# Mutating an antibody Fv against a DUF4440 domain-containing protein

The starting design was an antibody Fv modelled against a DUF4440 domain-containing protein from Aquabacterium. All structures and outcomes here were computed, so read every effect on binding as a prediction rather than a measurement.

Target sequence: MATADDTEATFYEALQQGDLERLMTVWADDDEIACVHPGGPRVVGPVAVRAAFEAVLVQGPIDITVHHVRRLEQAHMAVHHVTEVVRAETPEGLQTAYVMATNVYVRTELGWRMVAHHASPGLPQALPDIVEPRGVLH

Starting design: VH: EVQLQQSGAELVKPGASVKLSCTASGFSLTKYPIHWVKQRPEQGLEWIGRIDTRKGIIRYDPKFQGKATITADTSSNSAYLQVSSLTSEDTAVYYCARGEPMIAAFAYWGQGTSVTVSS VL: DIQMTQTTSSLSASLGDRVTISCRASQDIIAYLNWYQQKPDGTVKLLIYYASRLLSGVPSRFSGSGSGTDYSLTISNLEQEDVATYFCQQILSEPFTFGGGTKLEIK

Predicted starting complex, target first:
């Protein structure tokens, strides 16, 4: 994967398709990779991360889109702060949850790979980012 | 509104087969897997298997391989469980439930169908 | 297969009591554990997912805890409507196995 954005697009496409094998191609092969699903525990390592996503994706694909991406990018590392918009059918009709997530990517010899996915519990309303005005000094 | 409506109680003879239905409303079967769960009288819950119509995937607990057949008809938004070669061990309540990917759980259950196998 | 064990099959308690129901997995399930309530009429409801997260609409007197192989469900301030059988379930890997259930009665 040529960029962190390509890696991120593949991650969310795999969730949308419920495609575990494609999802796992996104992750680095490192003992310290980690994920936190909304409301879930932190799991660490490739075996645990795979198990966590497998348990979720067996229950079906996730209707998820990504909004409001804020990027901190370096030569070998990228941090993306995103709002995930997740939809599900409920007794009250189609409902939307807003999940704040931070995704971390590193550049490896095989291309860009995800090393962390951390998602908040979902909220019924989007919270705006509180952004410091440009040029503020300490 | 999300509901899973199951077919009515069945009284069947040993050696026969029975086909139970689970009709979804408020969502499409193409978006969520349907799981089947067995409960014998005064016993616990046993997972039978699941169907994922989007991928055409059917999975069974090995204990139910050959005994249970899970199918679906997306045009009627219904899943089915067929239990074959009935014995007294098949006397149970059978539930369907919707899988929930975000929370890895079964949040919506049908009301259950009672199957009684008697000679 | 992951075996789920609830060693207490029935439990009798008084209104207002605090009760704890235990569940043990045969291997680490990394908190991929659910608690279900089955009412006497057969209705099944999800209470808790990810070992400790209450489903929206579940009374706050229910709580879940545990990690690794050992998990528990606690009901504080027991009410008449809590008369039910409680099942734990591992959802980490197929087959998705349940505990044997704990039947709660009010004396």
């Amino acid at each position: 994967m040529a960029t962190a954005d390509d890696t991120e697009a593949t991650f969310y496409e795999a969730l949308q398709q419920g495609d575990l094998e494609r999802l796992m191609t996104v992750w680095a092969d490192d003992d310290e990779i980690a994920c936190v699903h909304p409301g879930g525990p932190r799991v660490v390592g490739p075996v645990a991360v795979r198990a966590a996503f497998e348990a979720v994706l067996v229950q079906g694909p996730i209707d998820i889109t990504v909004h409001h991406v804020r990027r901190l990018e370096q030569a070998h590392m990228a941090v993306h702060h995103v709002t995930e918009v997740v939809r599900a059918e409920t007794p009250e009709g189609l409902q939307t949850a807003y999940v704040m997530a931070t995704n971390v990517y590193v550049r490896t010899e095989l291309g860009w790979r995800m090393v962390a996915h951390h998602a908040s519990p979902g909220l019924p309303q989007a919270l705006p980012d509180i952004v410091e005005p440009r040029g503020v000094l300490h | 509104e999300v509901q899973l409506q199951q077919s009515g109680a069945e009284l069947v003879k040993p050696g026969a087969s029975v086909k139970l239905s689970c009709t979804a409303s408020g969502f499409s079967l193409t978006k969520y897997p349907i799981h089947w769960v067995k409960q014998r009288p005064e016993q616990g819950l046993e997972w039978i298997g699941r169907i994922d119509t989007r991928k055409g995937i059917i999975r069974y607990d090995p204990k139910f391989q050959g005994k249970a057949t899970i199918t679906a008809d997306t045009s009627s938004n219904s899943a089915y469980l067929q239990v074959s070669s009935l014995t007294s061990e098949d006397t149970a309540v059978y539930y369907c439930a919707r899988g929930e990917p975000m929370i890895a759980a079964f949040a919506y259950w049908g009301q259950g169908t009672s199957v009684t196998v008697s000679s | 297969d992951i075996q789920m064990t609830q060693t207490t099959s029935s439990l009798s308690a008084s209104l207002g009591d605090r009760v704890t129901i235990s569940c043990r997995a045969s291997q680490d399930i990394i908190a991929y554990l659910n608690w279900y309530q089955q009412k006497p009429d057969g209705t099944v409801k999800l209470l808790i997912y990810y070992a400790s997260r209450l489903l929206s609409g579940v009374p706050s007197r229910f709580s879940g805890s545990g990690s690794g192989t050992d998990y528990s469900l606690t009901i504080s301030n027991l009410e008449q409507e809590d008369v039910a059988t409680y099942f734990c379930q591992q959802i980490l890997s197929e087959p998705f196995t349940f505990g044997g259930g704990t039947k709660l009665e009010i004396k």

Binder residues carry the prefix HC (heavy chain) or LC (light chain), and numbering is sequential along each chain.

The heavy chain surrounded target E89 with a salt bridge from HC K31, packing from HC F27, and hydrogen bonds from HC Y32 and HC R98 to its backbone. HC P33, HC H35 and HC P101 met target Q59, while HC M102 lay against target P38, I62 and V86. The light chain covered the target loop from H37 to V43 and the helix bearing target A51, A52 and A55. This design served as the first lead.

## LC Y50P

With LC Y50P, in CDR-L2, predicted affinity fell sharply. The tyrosine had lain against target G39, G40 and P41, and the mutant could not be placed reliably. Glycines expose backbone that suits a flat aromatic ring, a cover that proline probably could not supply.

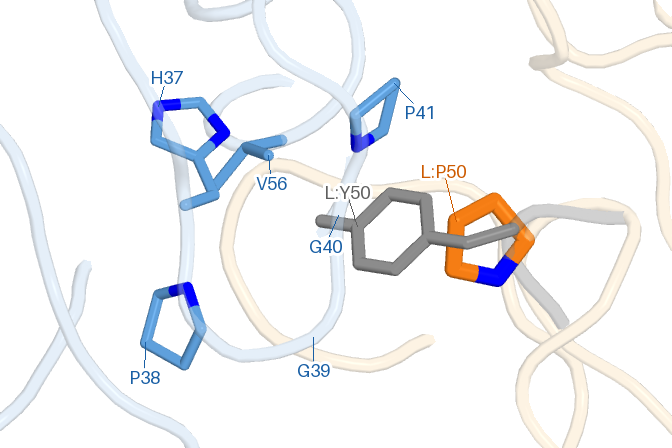
LC Y50P laid onto the earlier pose near target G39, G40 and P41, with the old side chain gray, the new one orange and target residues blue. Dashes in these pictures mark polar contacts in a single prediction; a bond that most other predictions lack is treated as absent in the text.

## LC Y50Q

The LC Y50Q mutant also ranked far lower than the starting design. Its binding mode was uncertain. Glutamine lacks proline's backbone restrictions, so the two results together suggested that losing the ring over the target's glycines was the shared problem.

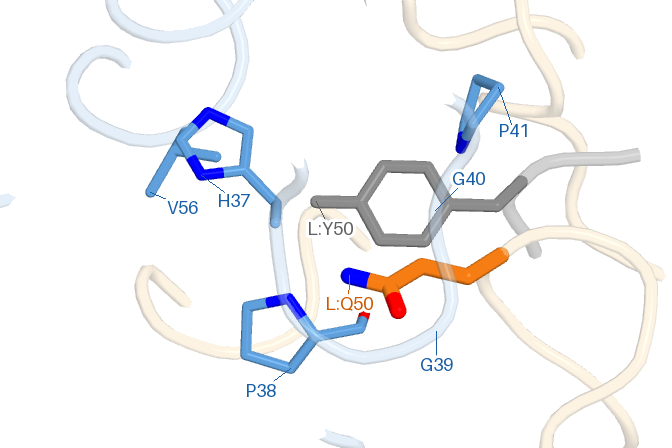
LC Y50Q beside target G39, G40 and P41.

## HC P33D

HC P33D, in CDR-H1, underperformed badly in silico. Proline had packed against target Q59, and no dependable complex emerged with aspartate. Partly burying a charge at this packing site may have been costly.

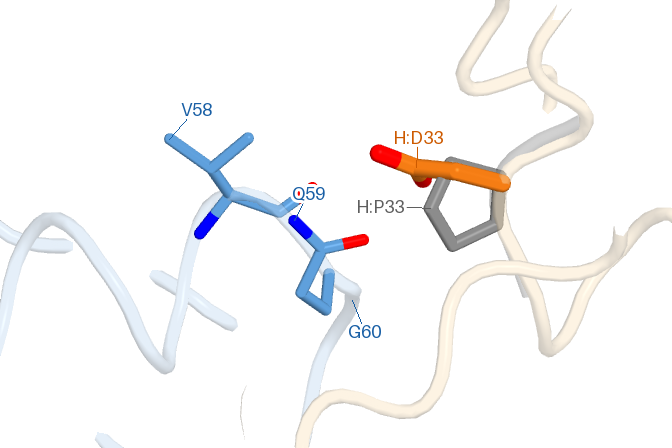
HC P33D superimposed on the earlier pose, with target V58, Q59 and G60.

## HC K31R and LC I30T

Combining HC K31R in CDR-H1 with LC I30T in CDR-L1 lowered predicted affinity. The lysine had paired with target E89, and the isoleucine had rested on target V43. Arginine keeps the charge in a different shape, while threonine is smaller and more polar than isoleucine. The mutant's placement was unclear, and neither mutation could be blamed alone.

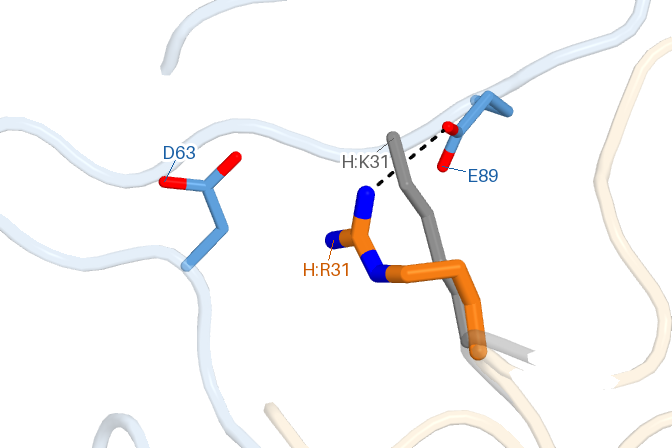
HC K31R with target D63 and E89.

## HC G26L

HC G26L, in CDR-H1, ranked higher and became the current lead. Glycine had only grazed target E89, whereas leucine reached target P91. Nonpolar packing against the proline ring offered a plausible explanation.

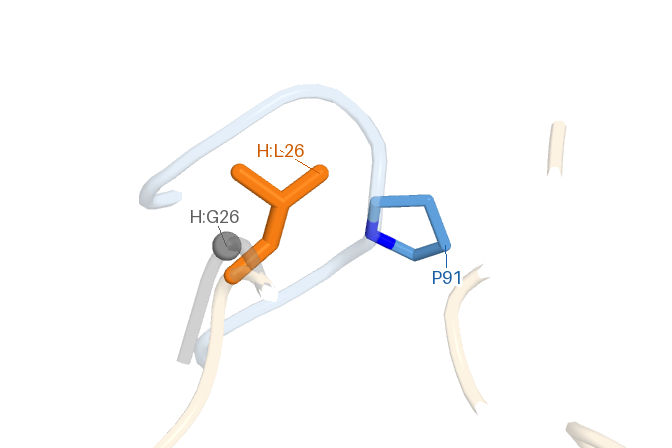
HC G26L next to target P91.

## HC R54K and LC Y32A

The mutant carrying HC R54K and LC Y32A was expected to be a much weaker binder than the current lead. In CDR-H2, the arginine had hydrogen-bonded to the backbone of target Q17 and leaned on target P61. In CDR-L1, the tyrosine had hydrogen-bonded to target H37 and covered target P41, A52 and A55. Either losing the ring or shortening the basic side chain could explain why no convincing pose remained.

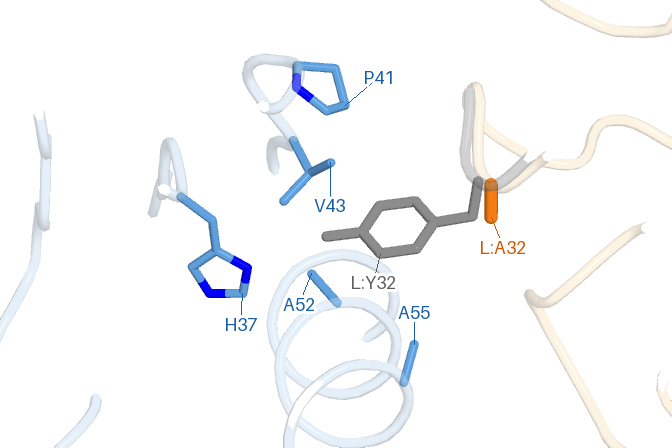
LC Y32A overlaid on the earlier pose, among target H37, P41, A52 and A55.

## LC E94W

LC E94W, in CDR-L3, was far inferior by the score. Glutamate had made only marginal contact with target V58, and the mutant's orientation was unresolved. With so little contact to lose, the bulk of tryptophan was a possible cause.

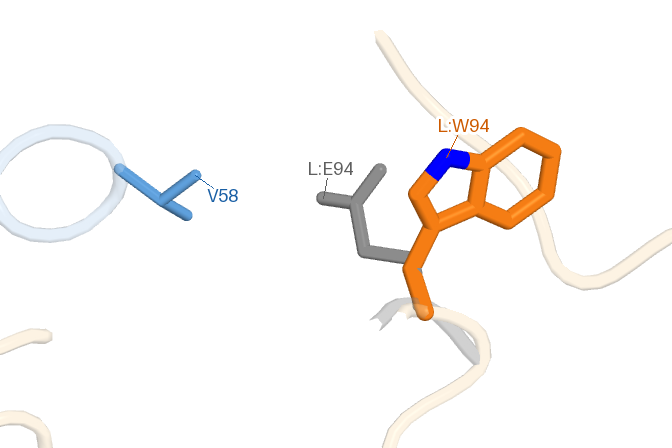
LC E94W placed on the earlier pose near target V58.

## LC R53Y

Predicted affinity dropped steeply with LC R53Y, in CDR-L2. Arginine had rested against target G39, and the mutant gave no trustworthy complex. A rigid ring may have fitted this spot less easily than a flexible side chain.

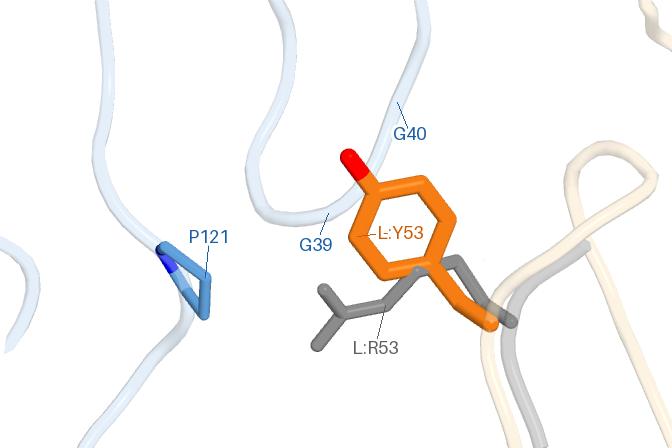
LC R53Y with target G39, G40 and P121.

## LC A31K and LC E94D

Together, LC A31K and LC E94D ranked far below the current lead. The CDR-L1 alanine had sat against target P41, while the glutamate had merely brushed target V58. A long, charged lysine might have crowded the target loop, but the pose was uncertain and the two effects could not be separated.

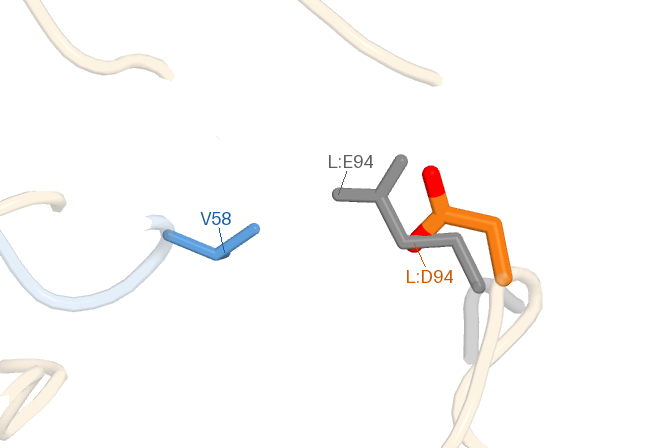
LC E94D mapped onto the earlier pose beside target V58.

## HC P33V

HC P33V outperformed the current lead in silico and was carried forward with HC G26L. Valine kept the packing against target Q59. Elsewhere, HC Y32 gained another hydrogen bond to target E89, and LC R53 reached target P121. Considered alongside proline and aspartate, valine suggested a preference for compact nonpolar side chains, perhaps with a benefit from freeing the backbone.

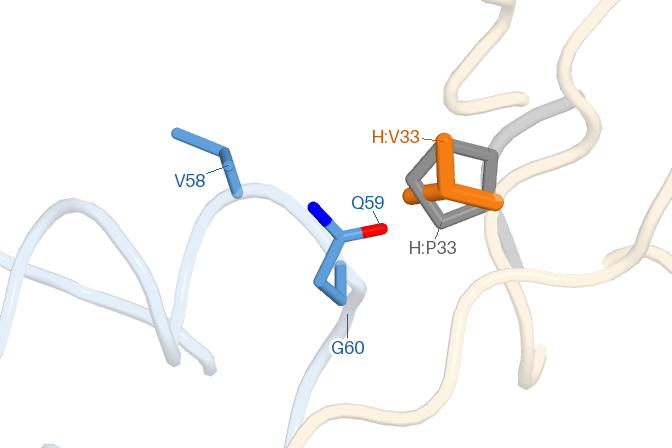
HC P33V beside target V58, Q59 and G60.

## LC I91T and LC E94D

Predicted affinity rose with LC I91T and LC E94D, and both CDR-L3 mutations joined the current lead. Isoleucine had skimmed target A55 and Q59, threonine skimmed only A55, and LC position 94 had no stable contact before or after. LC Y32 gained a hydrogen bond to the backbone of target A52 while losing its packing on target P41. The benefit may therefore have been indirect, and neither mutation could take sole credit.

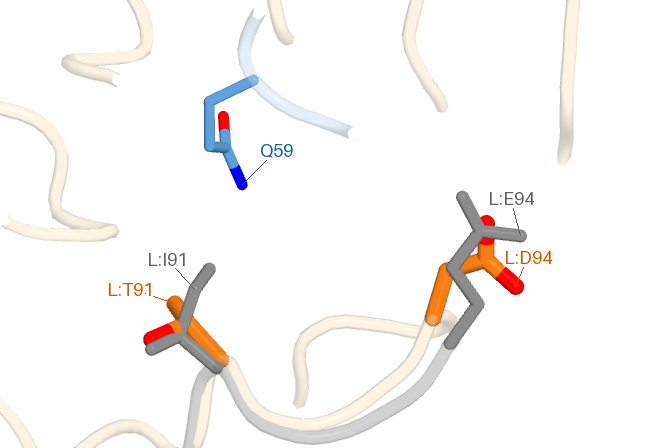
LC I91T and LC E94D with target Q59.

## HC L26G

The reversion HC L26G ranked about level with the current lead, so leucine stayed. Packing on target P91 gave way to a faint contact with target E89. Leucine's earlier advantage was no longer evident, a reminder that a mutation's value can depend on the surrounding sequence.

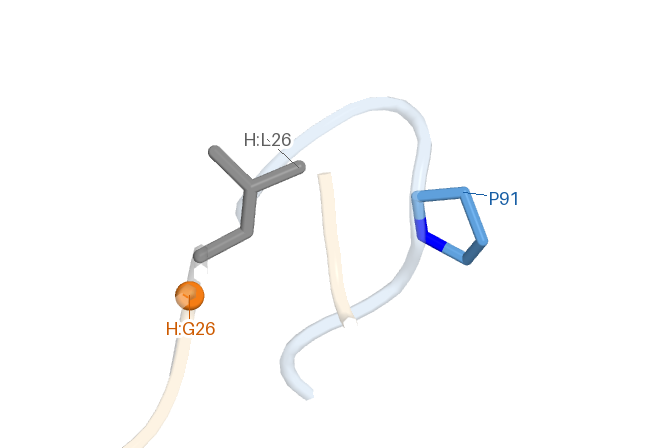
HC L26G near target P91.

## HC G99F

HC G99F, in CDR-H3, was expected to make a far weaker binder. Glycine had lain just within reach of target Q59, and the mutant had no well-defined pose. There was probably no room for a ring: a residue with little contact need not border usable space.

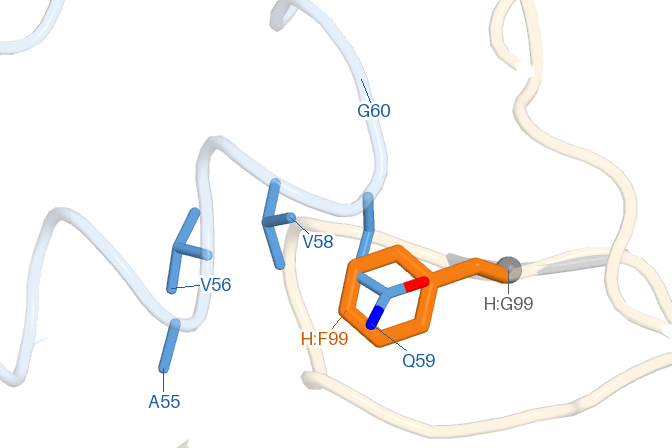
HC G99F laid onto the earlier pose, with target A55, V56, V58, Q59 and G60.

## LC I30L

LC I30L left predicted affinity essentially unchanged and was not kept. In this background, both isomers only lightly touched target P41, V43, A48 and A51. LC Y50 gained packing on target H37 and HC K55 lost it on target G18, with no clear net effect.

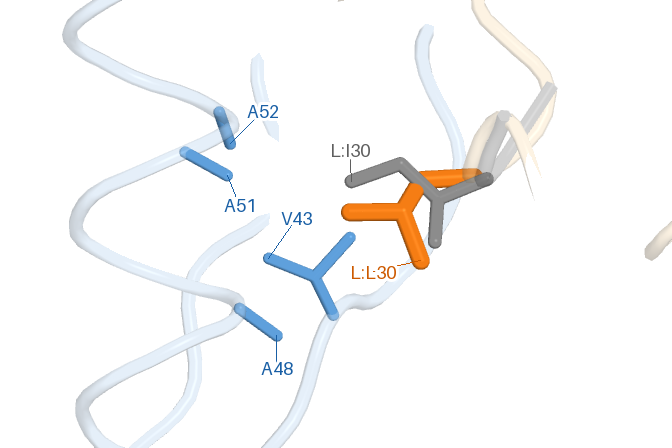
LC I30L facing target V43, A48, A51 and A52.

## LC I30F

LC I30F underperformed the current lead by a wide margin in silico. Isoleucine's light contacts around target V43 gave way to an unreliable pose. Since leucine had been tolerated, the larger, rigid ring seemed the likely difficulty.

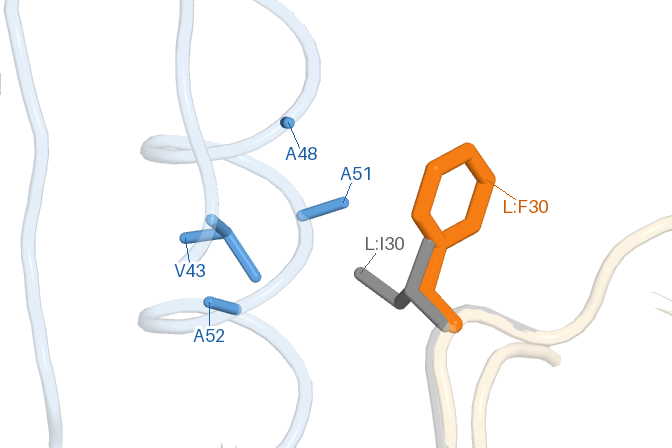
LC I30F superimposed on the earlier pose near target V43, A48, A51 and A52.

## LC R53S

LC R53S was superior by the score and entered the current lead. Where arginine had packed against target G39, serine hydrogen-bonded to its backbone. A short hydroxyl side chain apparently suited this loop better than arginine or tyrosine. LC Y50 also gained packing on target H37, and HC K55 lost it on target G18. Those same shifts had accompanied the neutral LC I30L, making the new hydrogen bond the likelier explanation.

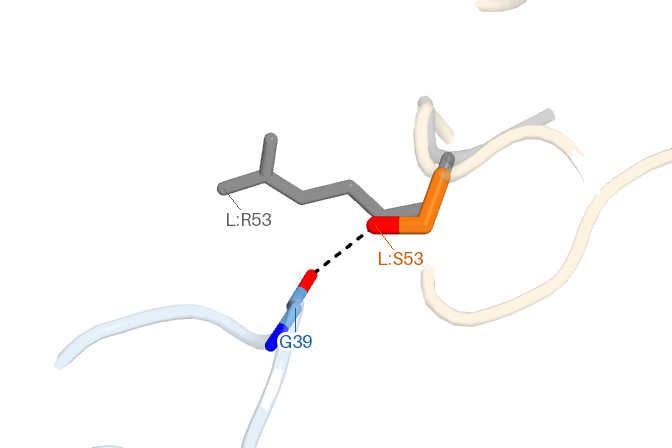
LC R53S beside target G39.

## LC I30V

LC I30V ranked lower and was dropped. In the current lead, isoleucine packed against target V43, but valine only grazed target P41 and V43, and LC Y32 lost its hydrogen bond to target H37. Being one carbon smaller may have loosened this part of CDR-L1.

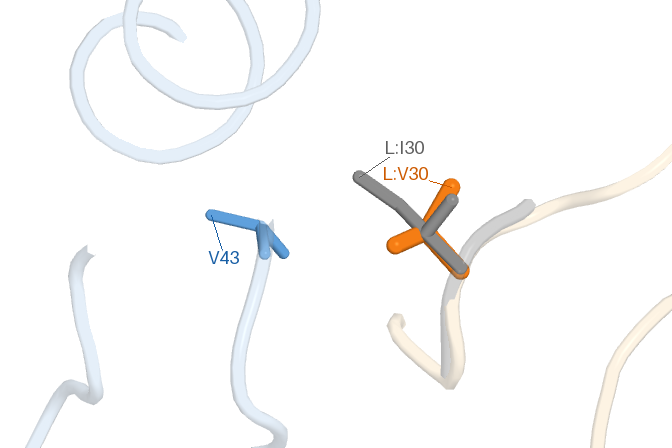
LC I30V next to target V43.

## The final design and the target's preferences

The best design carried HC G26L, HC P33V, LC R53S, LC I91T and LC E94D. It ranked far higher than the start, and its interface was predicted with confidence.

Final design: VH: EVQLQQSGAELVKPGASVKLSCTASLFSLTKYVIHWVKQRPEQGLEWIGRIDTRKGIIRYDPKFQGKATITADTSSNSAYLQVSSLTSEDTAVYYCARGEPMIAAFAYWGQGTSVTVSS VL: DIQMTQTTSSLSASLGDRVTISCRASQDIIAYLNWYQQKPDGTVKLLIYYASSLLSGVPSRFSGSGSGTDYSLTISNLEQEDVATYFCQQTLSDPFTFGGGTKLEIK

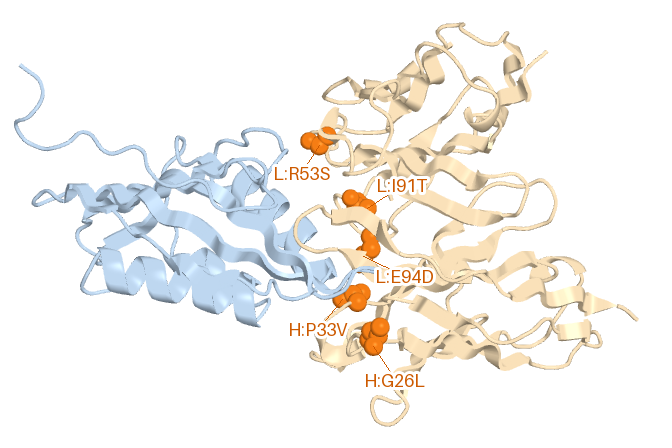
The whole final complex, with the target pale blue, the binder pale orange and side chains that differ from the start as orange spheres.

On the heavy chain, the predictions favored keeping the charge of HC K31, the rings of HC F27 and HC Y32, and the hydrogen bond from HC R98 around target E89. Target Q59 was best served by a compact nonpolar valine at HC 33 beside hydrogen-bonding HC H35. HC M102 supplied hydrophobic packing on target P38, I62 and V86, although it was never varied.

On the light chain, they favored tyrosine at LC 50 over the target's glycine loop, serine at LC 53 to bond with its backbone, and isoleucine or leucine at LC 30 near target V43. LC Y32 linked target H37 to the neighboring helix. The predictions argued against a negative charge at HC 33, removing the ring at LC 50, shrinking LC 30, and placing bulky aromatics at HC 99, LC 30, LC 53 or LC 94.